# Mutating a minibinder against a Levilactobacillus PemK/MazF toxin

The starting design was a 66-residue minibinder that laid two helices and a pair of strands against a type II toxin-antitoxin system PemK/MazF family toxin from Levilactobacillus. All structures and binding outcomes here were computed, and none was measured.

Target sequence: MDIAIADVPYDDGKTFKTRPALLVSIDGQQATVFKITTKYEEKSEAIKKFYYPIEFWREAGLDKASFVDTHMTYTLATEFMLKNPPIGVLTDTDVIKLFNFIKANQKDSV

Starting binder: QKLTLREKPRLFLRLWQEALRRHGPSEEGKRTYRDPETGQEVIAGRLNVKAFNEAWDRFEAIVAAA

Modelled complex:
Amino acid sequence: MDIAIADVPYDDGKTFKTRPALLVSIDGQQATVFKITTKYEEKSEAIKKFYYPIEFWREAGLDKASFVDTHMTYTLATEFMLKNPPIGVLTDTDVIKLFNFIKANQKDSV
Amino acid sequence: QKLTLREKPRLFLRLWQEALRRHGPSEEGKRTYRDPETGQEVIAGRLNVKAFNEAWDRFEAIVAAA
């Protein structure tokens, strides 16, 4: 799972933010990503449940402790994902933990 | 035969990507955004749980058979 820079909208729909994103899938037309953020503490507890804490974020190419927001996915044209090269890739350990995190949240969802 | 730590995440990701192609984008919580500066269109939606769980079930079956 590559980490690349993408423009992802804020929830208000008025502004976009350039941030790291975790590439879930990509084809010649569309790419699907999770957003990556360092902003955890200010989120509601309901949202925090979906924030996976990246264990080996430095090895993945990130410069700060970061979270994968698994609550929402974002689909955008592949050309917008490829305008910059990937900045890194999740370690195999974090990929496995991310998958287990997503599965576990289905059991705990309200 | 036992899959390694390196092989497992790659197998699951392949299965998940295949399931996403079959199911398409999630309709749950779907919202379309447009960047007024670039014209970029982004579709946001909840994680496609059907695609994820299909991939999960296939992954477990393969691992159990190995």

The binder's second strand paired with the target's backbone at Thr73 and Thr75. From the binder's helices, Phe12, Leu13, Trp16, Phe52 and Trp56 gathered around target Phe99, while binder Tyr33, Asp35 and Val42 met target Phe16. Every mutation below was made in the binder, on the best design so far, called the current lead.

## Arginine 34 to leucine, isoleucine 43 to methionine

Predicted affinity showed no real departure from the starting design, which remained the lead. In the first strand, Leu34 only grazed target Phe16, as arginine had. In the second, Met43 added side-chain contact with target Thr75 and kept the backbone pairing, which needs no particular side chain.

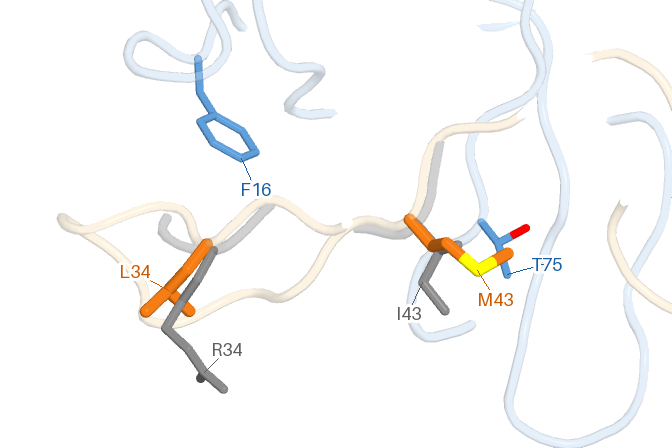
Isoleucine 43 to methionine and arginine 34 to leucine near target Phe16 and Thr75, with old side chains gray, new ones orange and target residues blue. The close-ups each come from a single predicted structure, whose polar contacts are dashed; the description keeps to bonds found in a majority of the models.

## Arginine 10 to tyrosine, aspartate 35 to glutamate, isoleucine 43 to valine

Modelled binding after these mutations was about the same, and they were dropped. Tyr10, in the first helix, gained a hydrogen bond to target Asp92, but neighbouring binder Pro9 lost contact with target Asp92 and Val95. Glu35 still held a negative charge near target Asp7, and Val43 preserved the strand pairing.

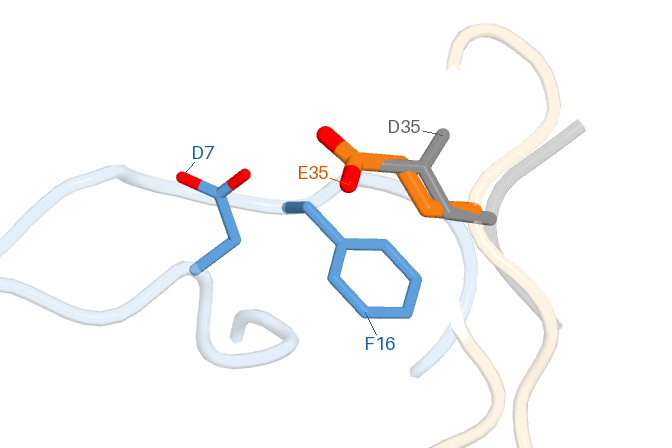
Aspartate 35 to glutamate, with target Asp7 and Phe16.

## Tyrosine 33 to leucine, valine 49 to threonine

For this mutant, predicted association was on par with the current lead, which stood. Leu33 kept target Pro9 and Gly13 but no longer reached Phe16. Thr49, in the second helix, settled against target Gln106, which valine had only brushed.

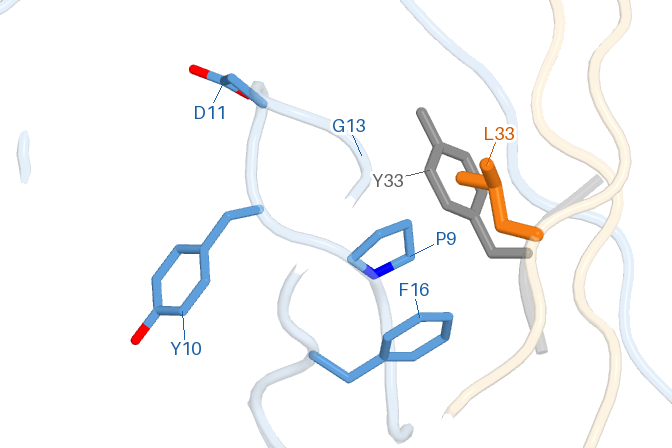
Tyrosine 33 to leucine, with target Pro9, Gly13 and Phe16.

## Aspartate 35 to asparagine, glycine 45 to alanine

The model suggested that this pair left affinity higher than before, and it became the current lead. Asn35 stayed against target Phe16 while removing the like charge beside target Asp7. Ala45 kept glycine's backbone hydrogen bonds to target Thr73 and may have steadied the strand. Either mutation could have supplied the gain.

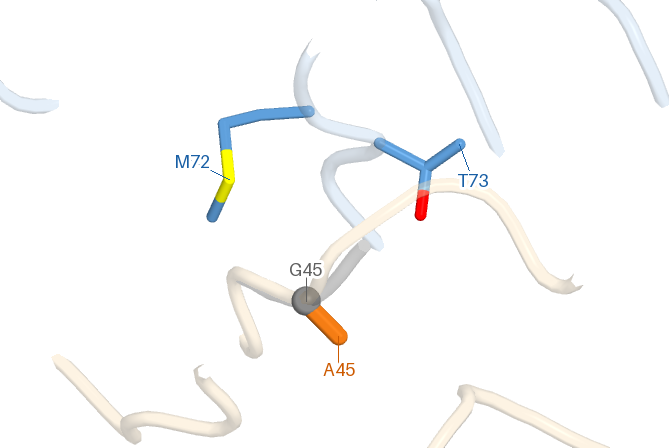
Glycine 45 to alanine, with target Met72 and Thr73.

## Alanine 44 to glutamate, leucine 47 to phenylalanine

Predicted affinity hardly departed from the current lead, so neither mutation was kept. Glu44 added a hydrogen bond to target Tyr74 and contact with Met72. In the following loop, Phe47 retained target Phe34 and exchanged Thr73 for Ile102, while binder Arg46 lost its hydrogen bond to the target's His71 backbone.

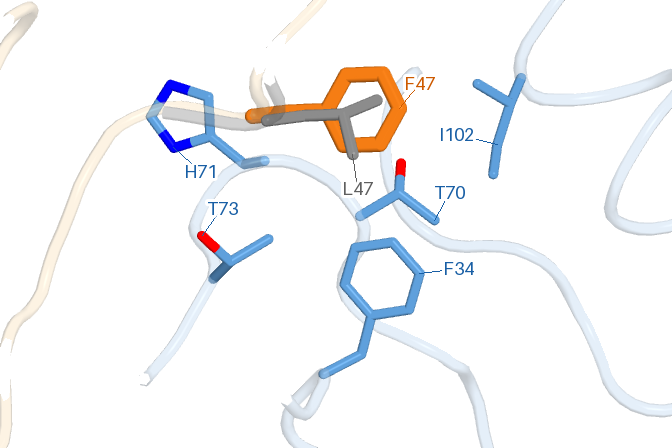
Leucine 47 to phenylalanine, with target Phe34, Thr73 and Ile102.

## Proline 9 to alanine, asparagine 35 to tyrosine, valine 49 to lysine

Predicted binding was stronger, and all three mutations were carried forward. Ala9 touched target Asp92, Val95 and Ile96 as proline had, and binder Leu5 and Arg6 now reached Asp92 too. Tyr35 lay against target Phe16 and Asp7, hydrogen bonding to the latter's backbone. Lys49 formed a salt bridge with target Asp108. These additions plausibly outweighed hydrogen bonds lost at target His71, though no mutation was tested alone.

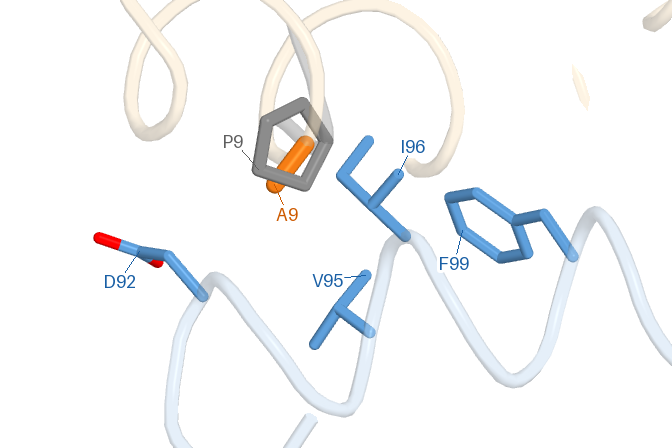
Proline 9 to alanine, with target Asp92, Val95 and Ile96.

## Arginine 6 to alanine, glutamate 41 to aspartate

Modelled association was level with the current lead, and the mutant was set aside. Ala6 gave up most of arginine's contact with target Asp92, suggesting that this contact was dispensable. Either acid at position 41 merely skimmed target Thr75 and Leu76.

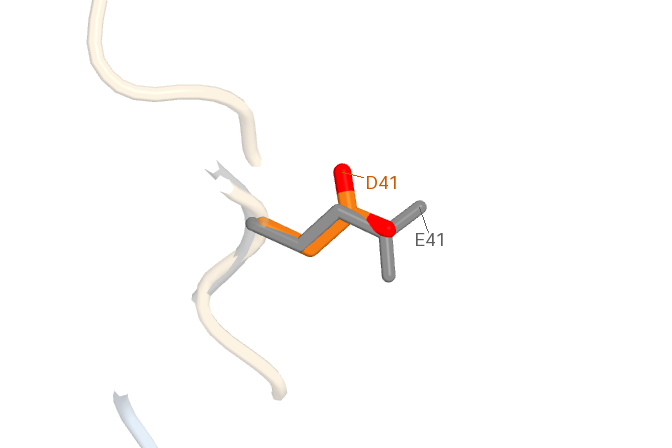
Glutamate 41 to aspartate, with no target residue close enough to be drawn.

## Leucine 13 to lysine, phenylalanine 52 to arginine

The model left affinity about where it was, and the lead did not change. Both helical positions lost contact with target Phe99. Lys13 still met target Met1 and Val95, and Arg52 kept Ile102 while hydrogen bonding to Gln106. The long aliphatic stems of these charged side chains may have partly replaced the hydrophobic ones.

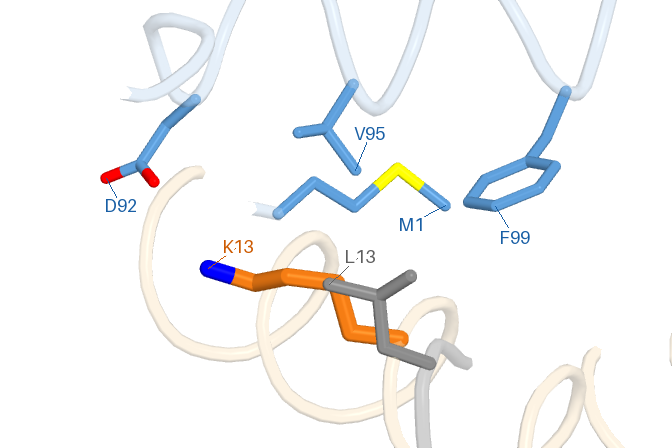
Leucine 13 to lysine, with target Met1, Val95 and Phe99.

## Proline 25 to glycine, alanine 44 to serine

Computed affinity showed no clear shift from the current lead, which was retained. Gly25 gave up a loop contact with target Thr75 that had been faint anyway. Ser44 rested on target Tyr74, as alanine and glutamate had, so this position seemed permissive.

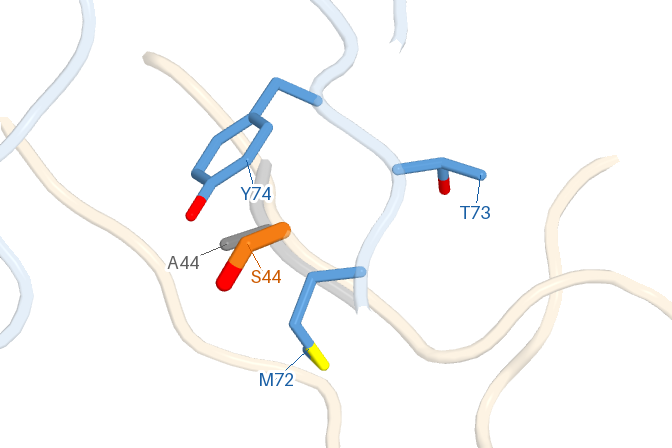
Alanine 44 to serine, with target Met72, Thr73 and Tyr74.

## Tyrosine 35 to arginine, proline 36 to isoleucine

Predicted binding was much the same, and the pair was not adopted. Arg35 replaced tyrosine's backbone hydrogen bond with a salt bridge to target Asp7 and still touched Phe16, whereas Ile36 lost proline's contact with that ring. The site appeared to accept a positive side chain as well as a neutral one.

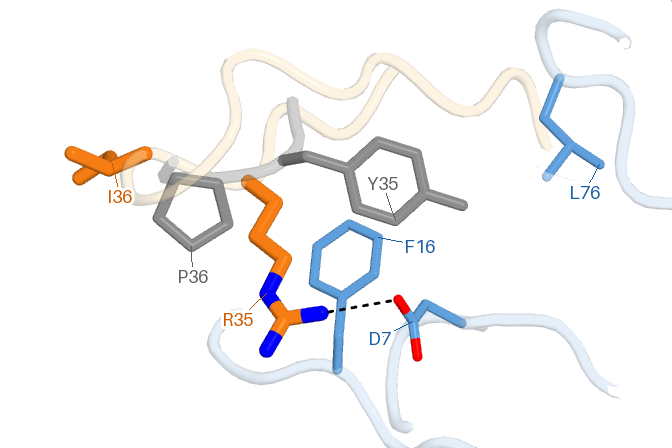
Tyrosine 35 to arginine and proline 36 to isoleucine, with target Asp7 and Phe16.

## Threonine 38 to valine, leucine 47 to asparagine, lysine 49 to leucine

For this mutant, predicted association was strongly disfavored relative to the current lead, and it was discarded. The model could not place the binder reliably, so only the old contacts offered clues. Thr38 had scarcely met target Phe80, Leu47 had nestled against target Phe34 and Ile102, and Lys49 had paired with target Asp108. Polar asparagine probably suited that hydrophobic patch poorly, and leucine could not form the salt bridge, but the causes were not separated.

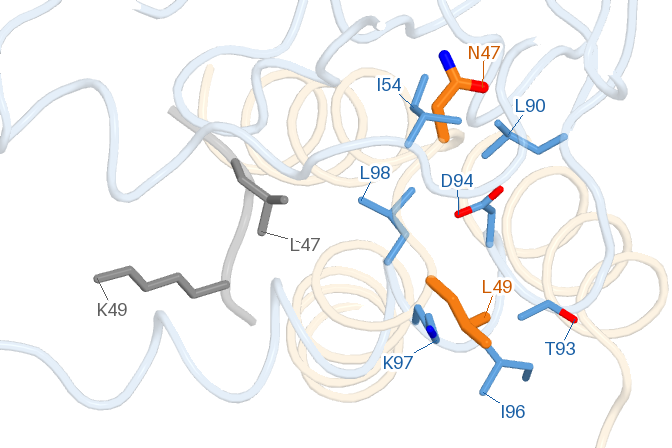
Leucine 47 to asparagine and lysine 49 to leucine, overlaid on the current lead's pose, with target residues including Thr93, Ile96 and Leu98.

## Tryptophan 16 to lysine, lysine 49 to glutamine

The model put affinity lower than before, so the current lead stayed. Trp16 had spanned target Val24, Phe34, Phe99 and Ile102. Lys16 kept only Phe99 and a hydrogen bond to the Val24 backbone, and Gln49 lost the salt bridge to target Asp108. Removing a broad ring from a hydrophobic pocket was a likely cost, although the lost charge pair may have contributed.

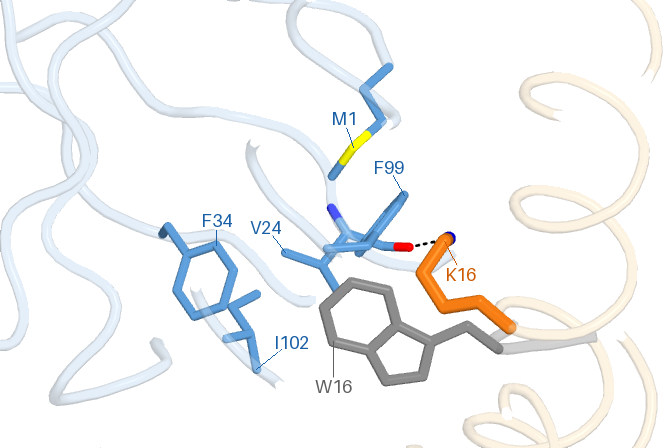
Tryptophan 16 to lysine, with target Val24, Phe34, Phe99 and Ile102.

## Tyrosine 33 to isoleucine, leucine 47 to valine

Predicted affinity stayed close to that of the current lead, and neither mutation was retained. Ile33 added target Phe16 to its contacts with Pro9 and Gly13. The shorter Val47 lost target Ile102 but held Phe34. As with phenylalanine earlier, this suggested that hydrophobic character mattered more than size at position 47.

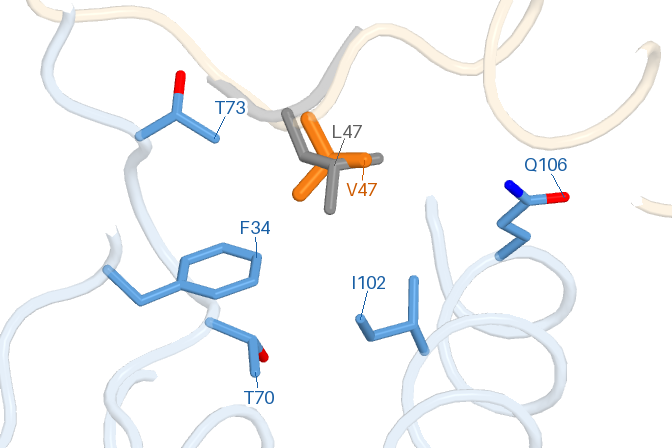
Leucine 47 to valine, with target Phe34 and Ile102.

## Glutamine 17 to asparagine, arginine 34 to valine

Computed binding was essentially unchanged, as was the lead. In the first helix, the shorter amide of Asn17 hydrogen bonded to target Ser25 in place of the Val24 backbone, apparently an even trade. Val34 remained at the fringe of target Phe16.

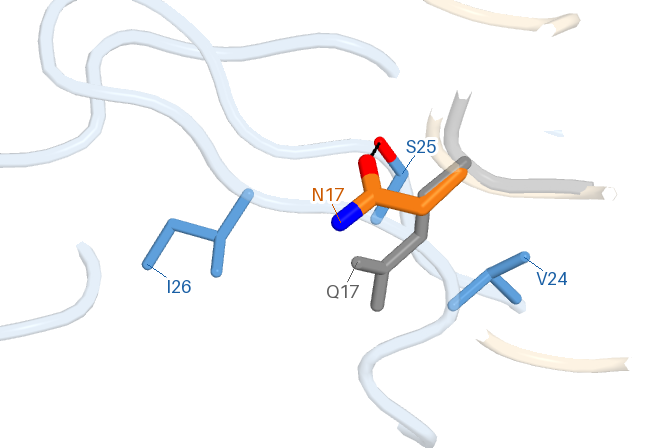
Glutamine 17 to asparagine, with target Val24, Ser25 and Ile26.

## Leucine 13 to proline, tryptophan 56 to glycine

Predicted association was favored over the current lead, and this mutant took its place. Pro13 kept target Met1 and Val95 but lost Phe99. Gly56 all but abandoned tryptophan's contacts with target Phe99, Asn100 and Lys103. Elsewhere, binder Trp16 traded target Phe99 for Met1, Lys8 reached target Ile96, and Gln17 moved its hydrogen bond to the target's Ile26 backbone. The helices may have resettled, but the contacts did not explain the gain, and proline and glycine both usually destabilize helices.

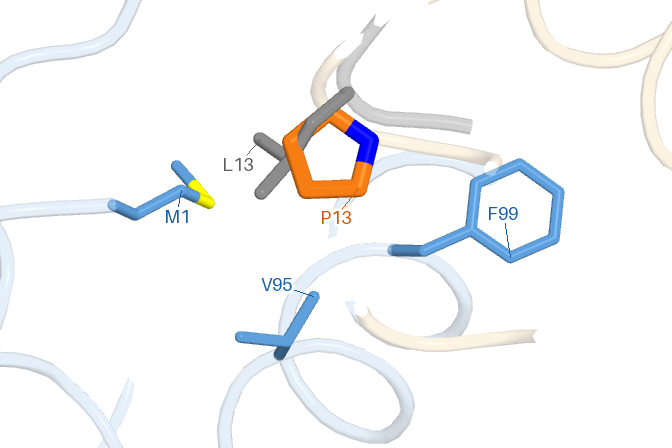
Leucine 13 to proline, with target Met1, Val95 and Phe99.

## Tyrosine 33 to threonine, arginine 46 to tyrosine

The model suggested that affinity stayed roughly where it was, and the pair was dropped. The smaller Thr33 kept target Gly13 but lost Pro9. Tyr46 still leaned on target His71 and Met72 without arginine's hydrogen bond, while binder Leu47 gained a backbone bond to His71, perhaps compensating.

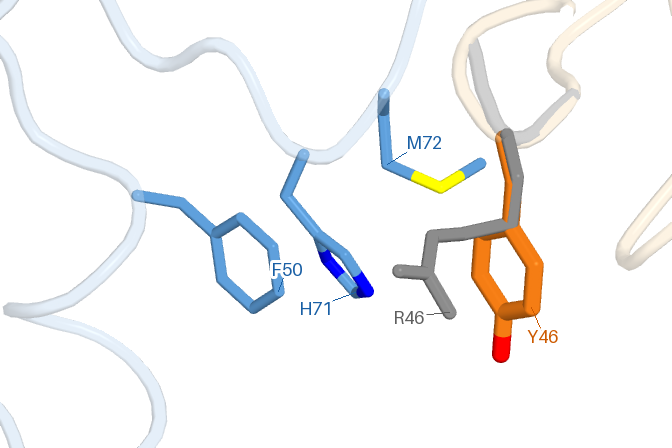
Arginine 46 to tyrosine, with target His71 and Met72.

## Glutamate 41 to aspartate, valine 42 to leucine

Predicted affinity again matched the current lead, which was kept. Asp41 remained peripheral, and Leu42 met the same target residues as valine, Pro9, Tyr74 and Leu76, so its extra bulk seemed to add little.

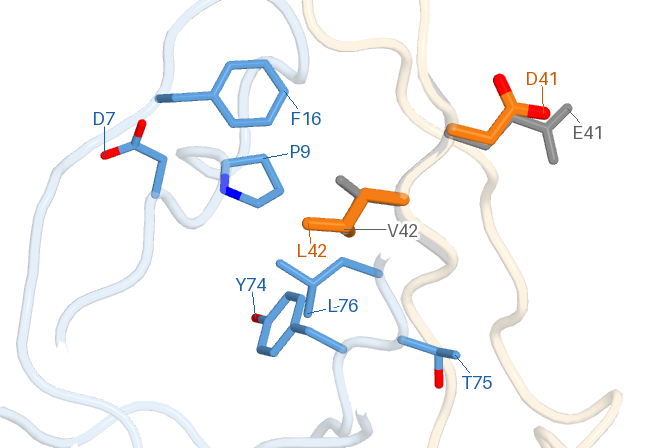
Valine 42 to leucine and glutamate 41 to aspartate, with target Pro9, Tyr74, Thr75 and Leu76.

## The final design and what the predictions favored

The best design overall carried Ala9, Pro13, Tyr35, Ala45, Lys49 and Gly56. It had a confidently modelled interface and was predicted to bind far better than the starting design.

Final binder: QKLTLREKARLFPRLWQEALRRHGPSEEGKRTYRYPETGQEVIAARLNKKAFNEAGDRFEAIVAAA

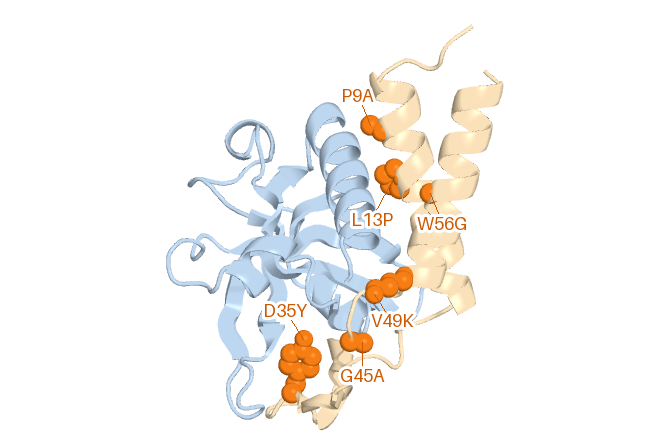
The final complex, with the target pale blue, the binder pale orange and side chains that differ from the start as orange spheres.

The predictions favored a binder that paired with target Thr73 and Thr75 through the backbone at positions 43 and 45, with an aliphatic residue at 42 against target Tyr74. They also favored hydrophobic cover for target Phe34 and Ile102, from a large aromatic at binder position 16 and a nonpolar side chain at 47. Binder Phe12, Phe52 and Phe59 covered target Phe99 in the final model, where bulk at 13 and 56 was not needed.

Near target Asp7 and Phe16, the favored designs had a neutral or positive residue at binder position 35. Lysine at 49 accompanied a predicted gain, although its salt bridge was absent from the final model. Binder positions 33, 34, 41 and 44 tolerated the substitutions tried. The choices to avoid, each inferred from combined mutations, were an acid at 35 and a polar or charged replacement for the hydrophobic side chain at 16 or 47.